# Designing a nanobody against an OB-fold protein

The target is an OB-fold nucleic acid binding domain-containing protein from Paracoccaceae.

Target sequence: MKKAILTSLSLAFPGMAFANLTIADLQPETQVTISGIVDRITDEDTFVLRDDSGEVEIYLGPNLVPVAVGSAVTVSGIVDDGLKLEIYAQSLETSEGETFTFQHDYN

Starting nanobody, numbered sequentially: QVQLQESGGGLVQAGGSLRLSCAASGSNLLLYFMGWYRQAPGKQRELVAVIAWGSIDYADSVKGRFTISRDNAKNTVYLQMDSLRPEDTAVYYCNAKRIKRRDDEYWGQGTQVTVSS

Predicted structure:
């Protein structure tokens, strides 16, 4: 089993969960995978993810935030452009390898 | 501004199949709950199917016969309609409702489906 530390790659290989995309690089209307630290929980279904370049809100739909402040996580989702950029999360993986997937309420 | 263009409607015999398509332009469909509604003459518009983040829901009357799906690369949603019945006759509408911003909602023009007995 090979363990790699991703430090500064601008492209991800297929099948890798970690990319060197930073929060400052986020573009609206794009599907992304991004890593950082849970900086604060702002609502039952929303937290702020932070990396060295900035911060972004992560929206989980009607789902409770499943991790604590200080957790290292990787989030996959789609970037929406409102007053500030926001990620609508599809999944979240912890540094320990635990994976959460999020369902959202149409109604 | 999102535009939705339905296609694939037509006349089909009972027991037949049709595939409806809804091409979205102006935004990425991953930002939206995508749905199909239908309206028969003299009836209220009703939800047929909705697709959202790995979950799919259907009206009871179409379960097991209709399948909603999407192709993110083509920015398109589909409704595969099998085992069609005369009561499925309606105008079918594609709908997009923005995740989180619920009043940001768009409709296609509709496509007629007619099922003969």
């Amino acid at each position: 089993m090979k363990k790699a530390i991703l430090t500064s790659l601008s492209l991800a290989f297929p099948g890798m969960a970690f990319a060197n995309l930073t929060i400052a690089d986020l573009q609206p209307e794009t599907q992304v995978t991004i890593s950082g630290i849970v900086d604060r929980i702002t609502d039952e279904d929303t937290f702020v993810l932070r990396d060295d370049s900035g911060e972004v809100e992560i929206y989980l739909g009607p789902n409770l935030v499943p991790v604590a402040v200080g957790s290292a996580v990787t989030v996959s989702g789609i970037v929406d452009d409102g007053l500030k950029l926001e990620i609508y999360a599809q999944s979240l993986e912890t540094s320990e390898g635990e994976t959460f997937t999020f369902q959202h309420d149409y109604n | 501004q999102v535009q939705l263009q339905e296609s694939g409607g037509g006349l089909v015999q009972a027991g037949g199949s049709l595939r409806l398509s809804c091409a979205a332009s102006g935004s990425n469909l991953l930002l939206y709950f995508m749905g199909w509604y239908r309206q028969a003459p003299g009836k209220q518009r009703e939800l047929v199917a909705v697709i959202a983040w790995g979950s799919i829901d259907y009206a009871d009357s179409v379960k097991g016969r209709f399948t909603i799906s999407r192709d993110n690369a083509k920015n398109t949603v589909y409704l595969q309609m099998d085992s069609l019945r005369p009561e499925d006759t309606a105008v079918y509408y594609c709908n997009a409702k923005r995740i989180k911003r619920r009043d940001d909602e768009y409709w296609g023009q509709g496509t007629q489906v007619t099922v003969s007995s």

All structures and effects of sequence changes described here come from computer predictions, not measurements.

## Across the binding loops

Q: What does S27→I/S55→Y/I99→T do? Binder S27 hydrogen-bonds to target E29, S55 touches target Q103, and I99 lies against target Y88, hydrogen-bonding through its backbone.

A: It is predicted to destabilize the complex greatly compared with the reference, currently the starting nanobody. No reliable binding arrangement emerges, so the cause is unclear.

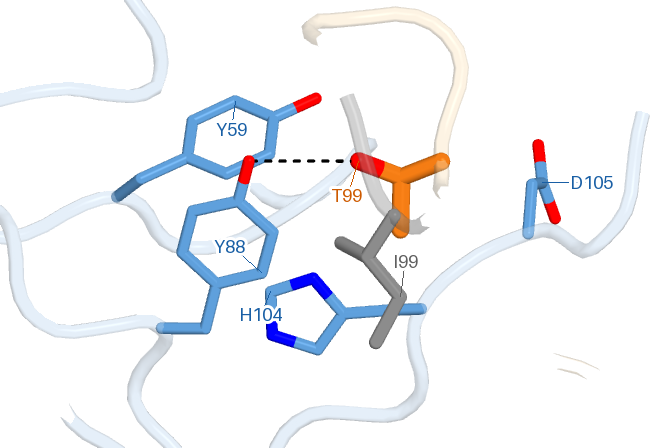
I99→T near target Y59, Y88 and H104, with old side chains gray, new ones orange and target residues blue. Throughout, dashed lines are the polar contacts of just the one model drawn; the text follows the consensus of the predictions, so the two can differ.

Q: How does I99→S/K100→D/R101→G fare? In CDR3, I99 meets target Y88, K100 salt-bridges target E86 beside Y59 and Y88, and R101 grazes target D80–G82.

A: Strong destabilization is predicted, with no dependable placement. Trading positive charge for negative probably suits this acidic patch poorly.

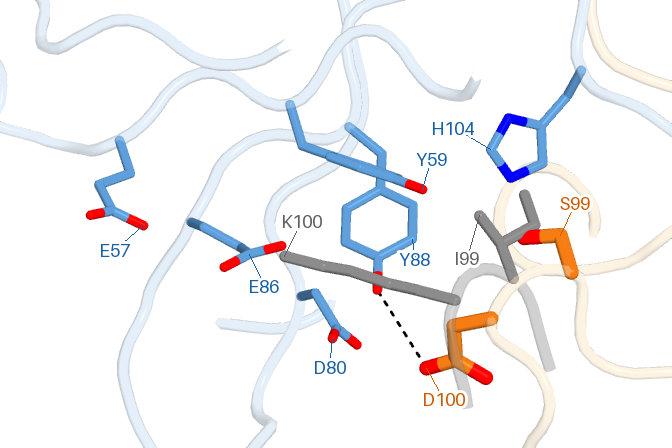
K100→D and I99→S near target Y59, E86 and Y88.

Q: What about S27→N/L30→Y/F33→N in CDR1? S27 bonds to target E29, L30 rests against target Q31 and I78, and F33 covers target H104–Y106.

A: The complex is predicted to be much less stable. Its geometry is too uncertain to blame any one change.

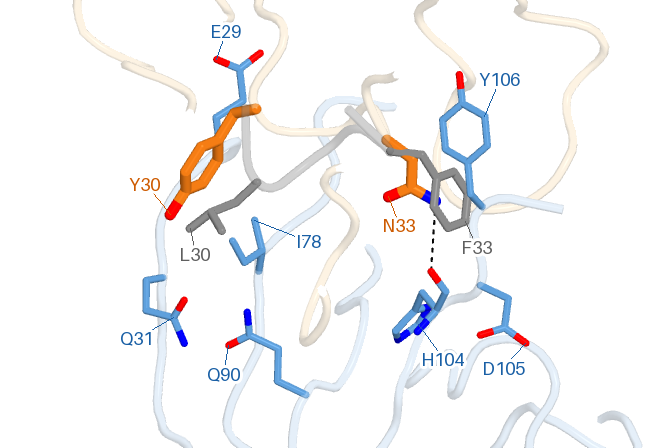
L30→Y and F33→N near target Q31, I78 and Y106.

Q: What follows from L30→N/K97→W? Binder L30 contacts target Q31 and I78, while K97 only brushes target Y106.

A: The pair is predicted to destabilize the complex. W97 gains packing and a hydrogen bond with target Y106, but N30 hardly reaches I78, and binder S27 and N28 lose their bonds to E29. Loosening CDR1 may outweigh the gain.

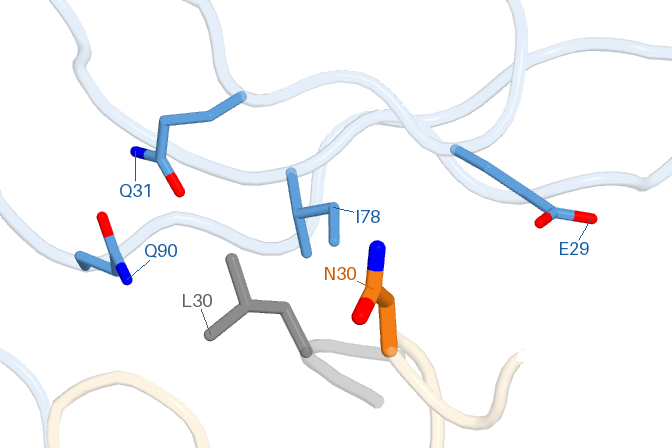
L30→N near target E29, Q31 and I78.

## The target's acidic patch and aromatic tail

Q: Where does S27→L/F33→K/K100→I lead? These binder residues meet target E29, the H104–Y106 tail, and Y59, E86 and Y88, respectively.

A: It leads to a large predicted loss of stability and an unresolved interface. Isoleucine cannot form lysine's salt bridge, which may contribute.

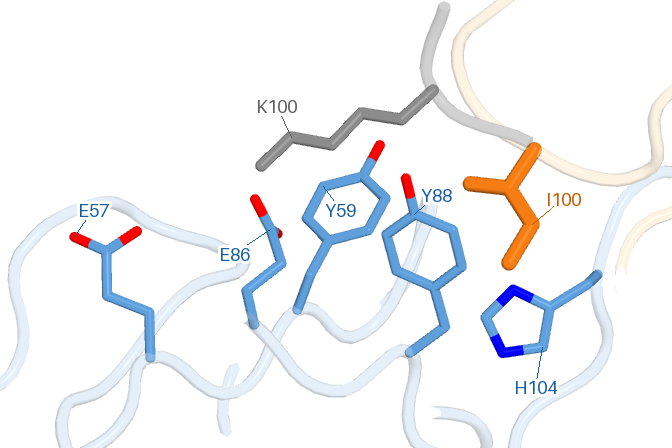
K100→I near target Y59, E86 and Y88.

Q: And S27→Q/F33→D/K100→R, replacing the same partners of target E29, the tail and E86?

A: Predicted stability is about unchanged, and the reference stays. R100 bridges target E57 and E86, D33 touches Y106, and binder W53 gains a backbone bond to H104. These may offset the lost hydrogen bonds to E29.

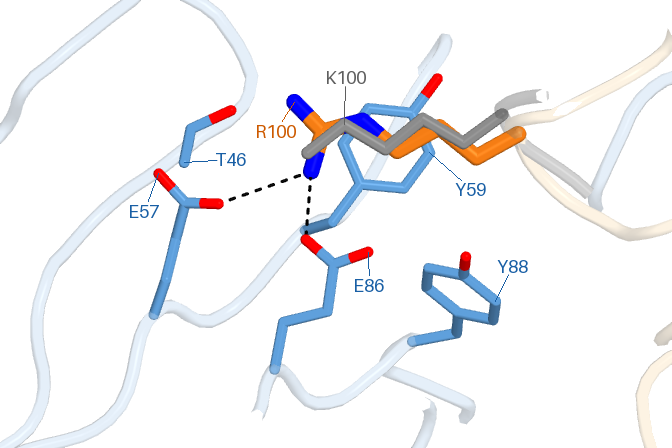
K100→R near target E57, Y59, E86 and Y88.

Q: What happens with F33→Y/I99→L? Binder F33 lines the target's tail, and I99 sits against target Y88.

A: Though chemically modest, the pair is predicted to destabilize the complex severely. No trustworthy structure is available to explain why.

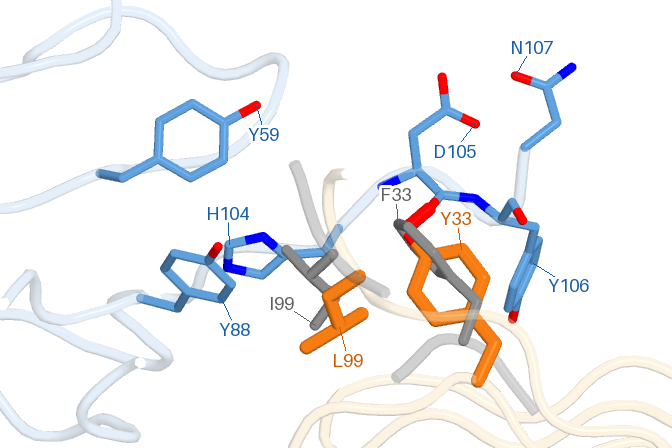
F33→Y and I99→L near target Y88, H104 and Y106.

## The surface around target I78 and Y88

Q: What is the effect of L30→I/L31→P? Both binder leucines touch target I78; L30 also reaches Q31, and L31 reaches E29, D80 and Y88.

A: The complex is predicted to lose stability, and the nanobody's position becomes uncertain. Proline may distort CDR1 by restricting its backbone.

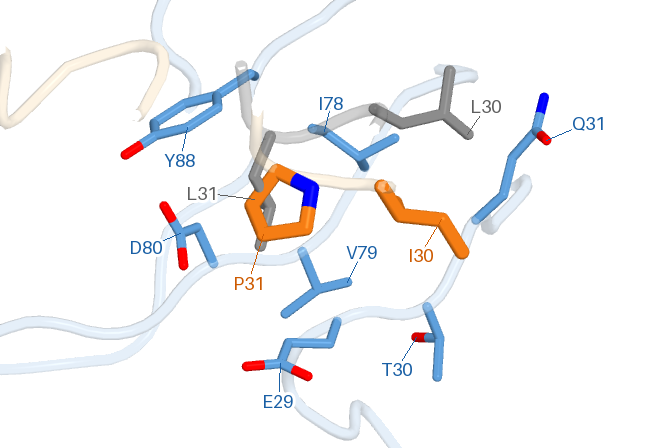
L31→P and L30→I near target E29, I78 and Y88.

Q: How about L31→I/F33→W/A52→G? Binder L31 spans target E29, I78, D80 and Y88, F33 meets the tail, and A52 skims target H104.

A: Stability is predicted to stay about level, so the reference stands. W33 preserves the tail contacts, I31 keeps only E29, and binder W53 trades target I78 and Q90 for Y59 and G61. Gains and losses apparently balance.

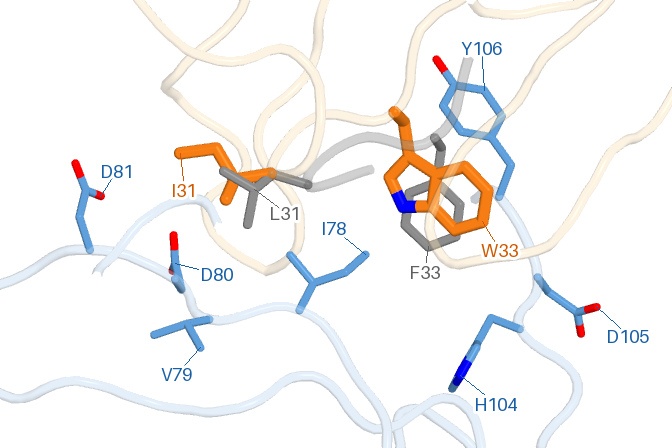
L31→I and F33→W near target I78, D80 and Y106.

Q: What does F33→I/K97→L/K100→V bring? F33 contacts the target's tail, K97 grazes target Y106, and K100 pairs with target E86.

A: Heavy destabilization is predicted, without a credible binding mode. Removing positive charges facing an acidic target is one plausible cause.

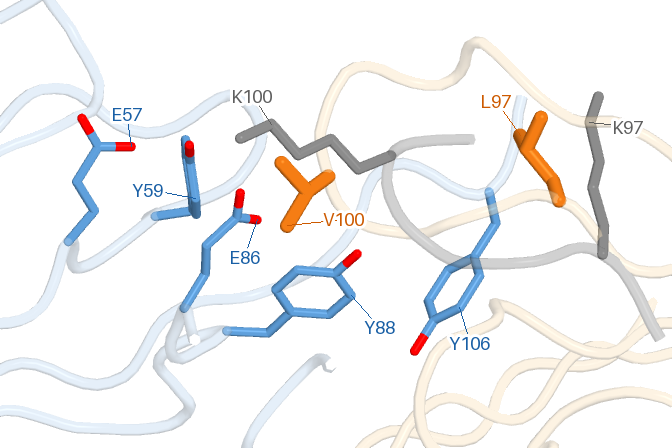
K100→V and K97→L near target E86, Y88 and Y106.

Q: How does L31→I/W53→V/R101→H compare? L31 touches target E29, I78, D80 and Y88; W53 covers target I78, Y88–Q90 and H104; R101 brushes target D80–G82.

A: This design is predicted to stabilize the complex and becomes the reference. I31 retains target E29 and D80, and V53 retains I78 and Q90. H101 meets G82 and hydrogen-bonds to E86, while binder R98 and R102 gain bonds to the target backbone, although I99 loses its bond to Y88. Shrinking position 53 may let CDR3 settle differently, but no change is tested alone.

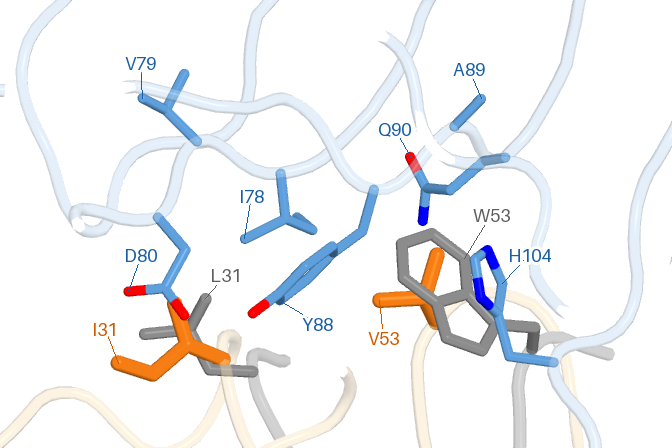
W53→V and L31→I near target I78, D80, Y88 and Q90.

## CDR1 and CDR2, from target E29 to the tail

Q: What comes of I31→T/F33→L/S55→N? Binder I31 touches target E29 and D80, F33 lines the tail, and S55 skims target Q103 and H104.

A: Predicted stability falls far below the new reference. The interface cannot be modelled reliably, leaving the reason open.

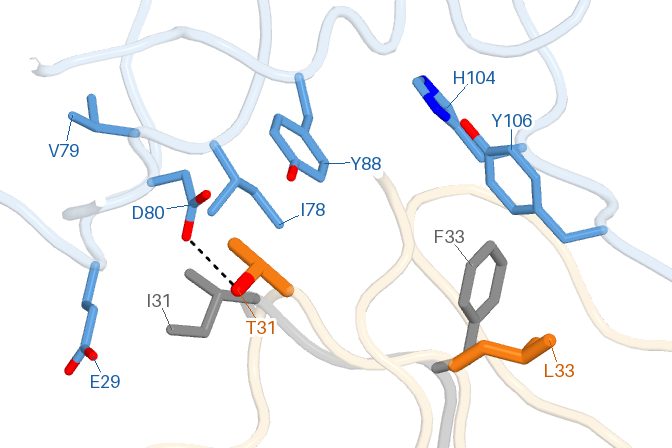
I31→T and F33→L near target E29, D80 and Y106.

Q: What about N28→K/G54→L? Binder N28 hydrogen-bonds with target E29, and G54 lies just within reach of target Q90 and Q103.

A: The pair is predicted to destabilize the complex. L54 contacts Q90, and K28 still touches E29 but without hydrogen bonds. Opposite charge seems a poor substitute for that geometry, though losing glycine's flexibility could also matter.

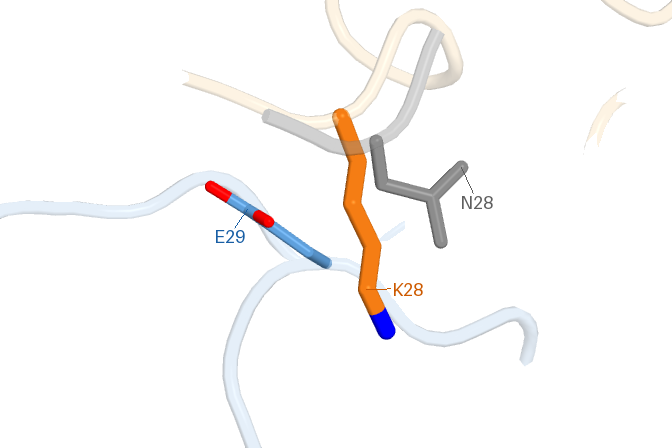
N28→K beside target E29.

Q: How does F33→T/V53→L fare? Binder F33 rests against target H104–Y106, and V53 against target I78 and Q90.

A: It is predicted to stabilize the complex greatly, and both changes enter the reference. L53 adds target Y88 and H104, including a backbone-to-backbone hydrogen bond with H104. T33 keeps Y106, which gains a hydrogen bond from binder D57, and binder R102 bonds to N107's backbone. Leucine probably fills the site better while threonine leaves the tail room.

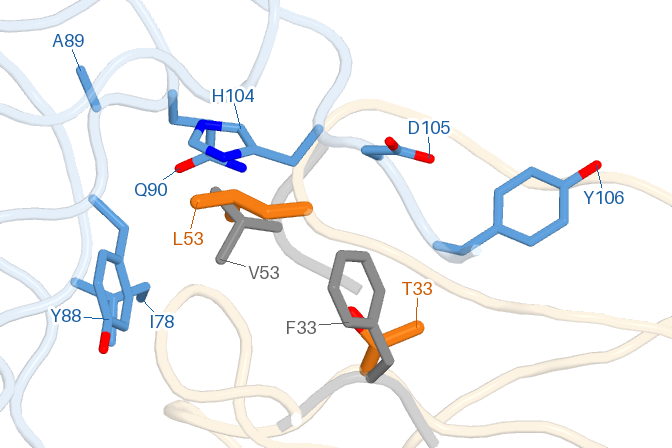
V53→L and F33→T near target I78, Y88, H104 and Y106.

## The centre and rim of the interface

Q: What does G54→S/D57→W/R98→H do? Binder G54 grazes target F102 and Q103, D57 bonds to target Y106, and R98 salt-bridges target D80 and bonds to D81's backbone.

A: A steep drop in stability is predicted. S54 grazes target Q90 and W57 keeps Y106, but H98 offers D80 a hydrogen bond in place of the salt bridge. That loss, with CDR1's vanished bonds to E29, may be responsible.

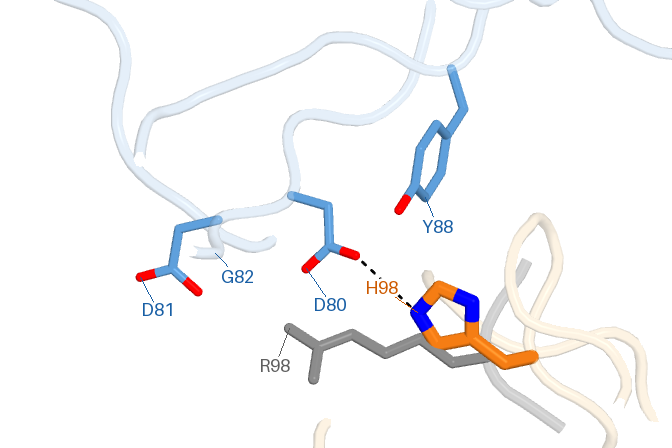
R98→H near target D80, D81 and Y88.

Q: And L30→D/S55→A? Binder L30 leans on target T30 and I78, and S55 on target Q103.

A: The complex is predicted to be far less stable. A55 keeps Q103 and D30 keeps only I78, while binder D57 and R102 lose their bonds to Y106 and N107, respectively. A carboxylate beside hydrophobic I78 and near acidic E29 is probably unfavorable.

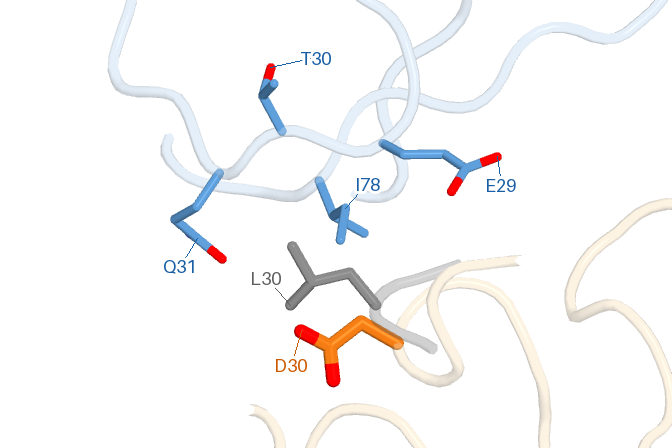
L30→D near target E29, T30 and I78.

Q: What happens with L53→W/I99→L? Binder L53 contacts target I78, Y88, Q90 and H104, and I99 shares Y88.

A: Substantial destabilization is predicted, with no convincing docked structure. Tryptophan fitted the starting design, so the changed surroundings or L99, also present in an earlier destabilized design, may be the problem.

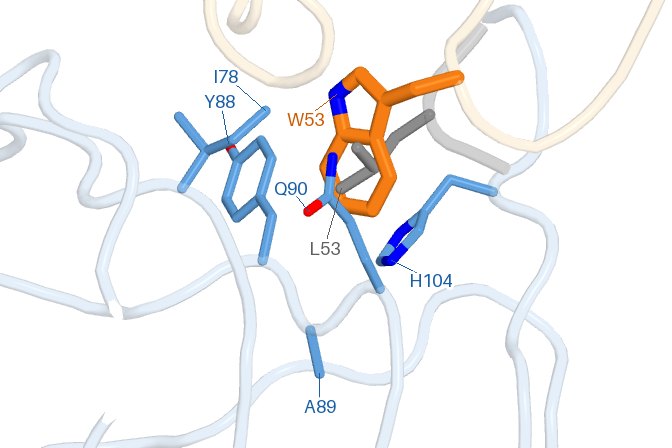
L53→W near target I78, Y88, Q90 and H104.

Q: How about L30→Y/T33→S/L53→H? The binder leucines flank target I78, and T33 touches target Y106.

A: These changes are predicted to destabilize the complex sharply, leaving its arrangement in doubt. More polar rings may fit around I78 less well than leucines.

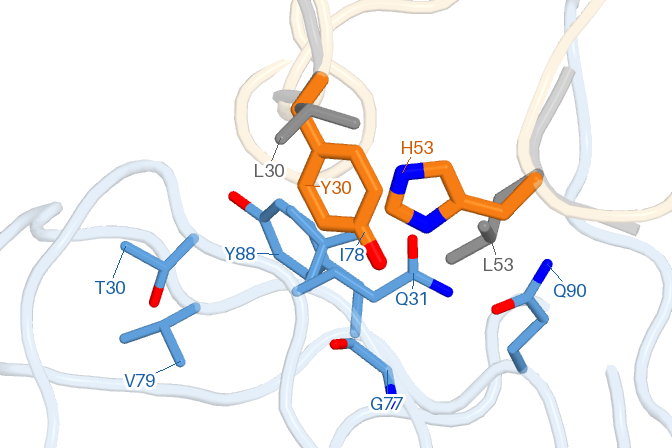
L53→H and L30→Y laid onto the reference's pose, near target I78, Y88 and Q90.

Q: What follows from L30→M/S55→T/R98→K? Binder L30 meets target T30 and I78, S55 meets Q103, and R98 engages D80 and D81.

A: Predicted stability drops a long way. M30 keeps leucine's contacts and T55 bonds to target H104's backbone, but K98's salt bridge goes to D81 instead of D80, and binder H101 loses G82 and E86. Lysine may hold CDR3 less precisely than arginine.

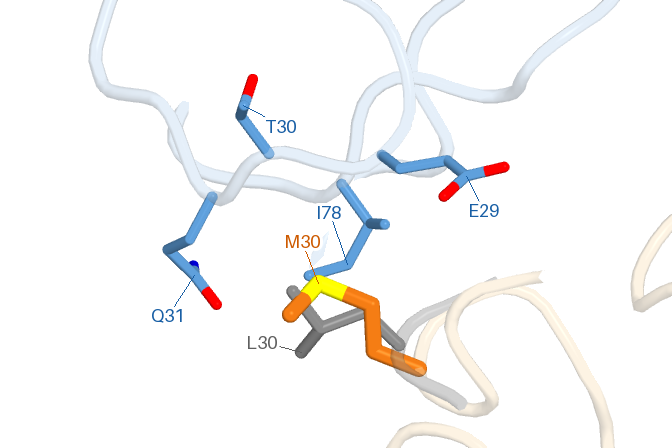
L30→M near target T30, Q31 and I78.

## What this target wants

The best design carries L31→I/F33→T/W53→L/R101→H and is predicted, with a confidently modelled interface, to form a far more stable complex than the start.

Final sequence: QVQLQESGGGLVQAGGSLRLSCAASGSNLLIYTMGWYRQAPGKQRELVAVIALGSIDYADSVKGRFTISRDNAKNTVYLQMDSLRPEDTAVYYCNAKRIKHRDDEYWGQGTQVTVSS

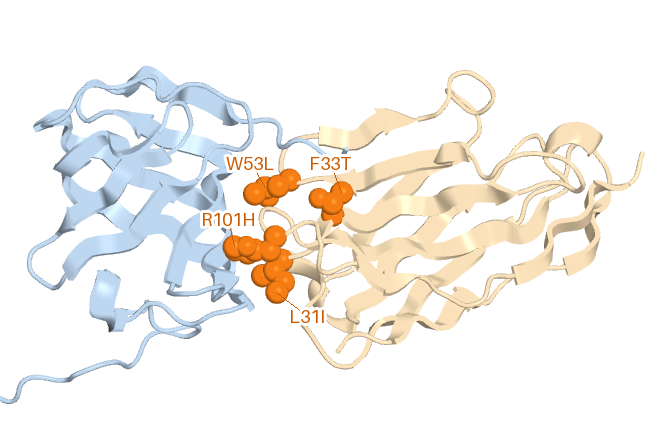
The final complex, with the target pale blue, the binder pale orange and changed side chains as orange spheres.

The predictions favor aliphatic side chains at the centre: binder L30 and L53 against target I78, and I99 against Y88. For the tail, they favor small T33, paired with L53, with binder V50, D57 and R102 also surrounding target Y106.

Along the acidic edge, they favor binder R98 for target D80, a long positive side chain at 100 for E57 and E86, and H101 hydrogen-bonding to E86. Small, polar S27 and N28 bond to target E29, with I31 alongside.

They disfavor designs that remove the positive charge at binder position 100, put proline at 31, or replace L30, R98 or I99. Since every design combines changes, these preferences remain inferences about individual positions.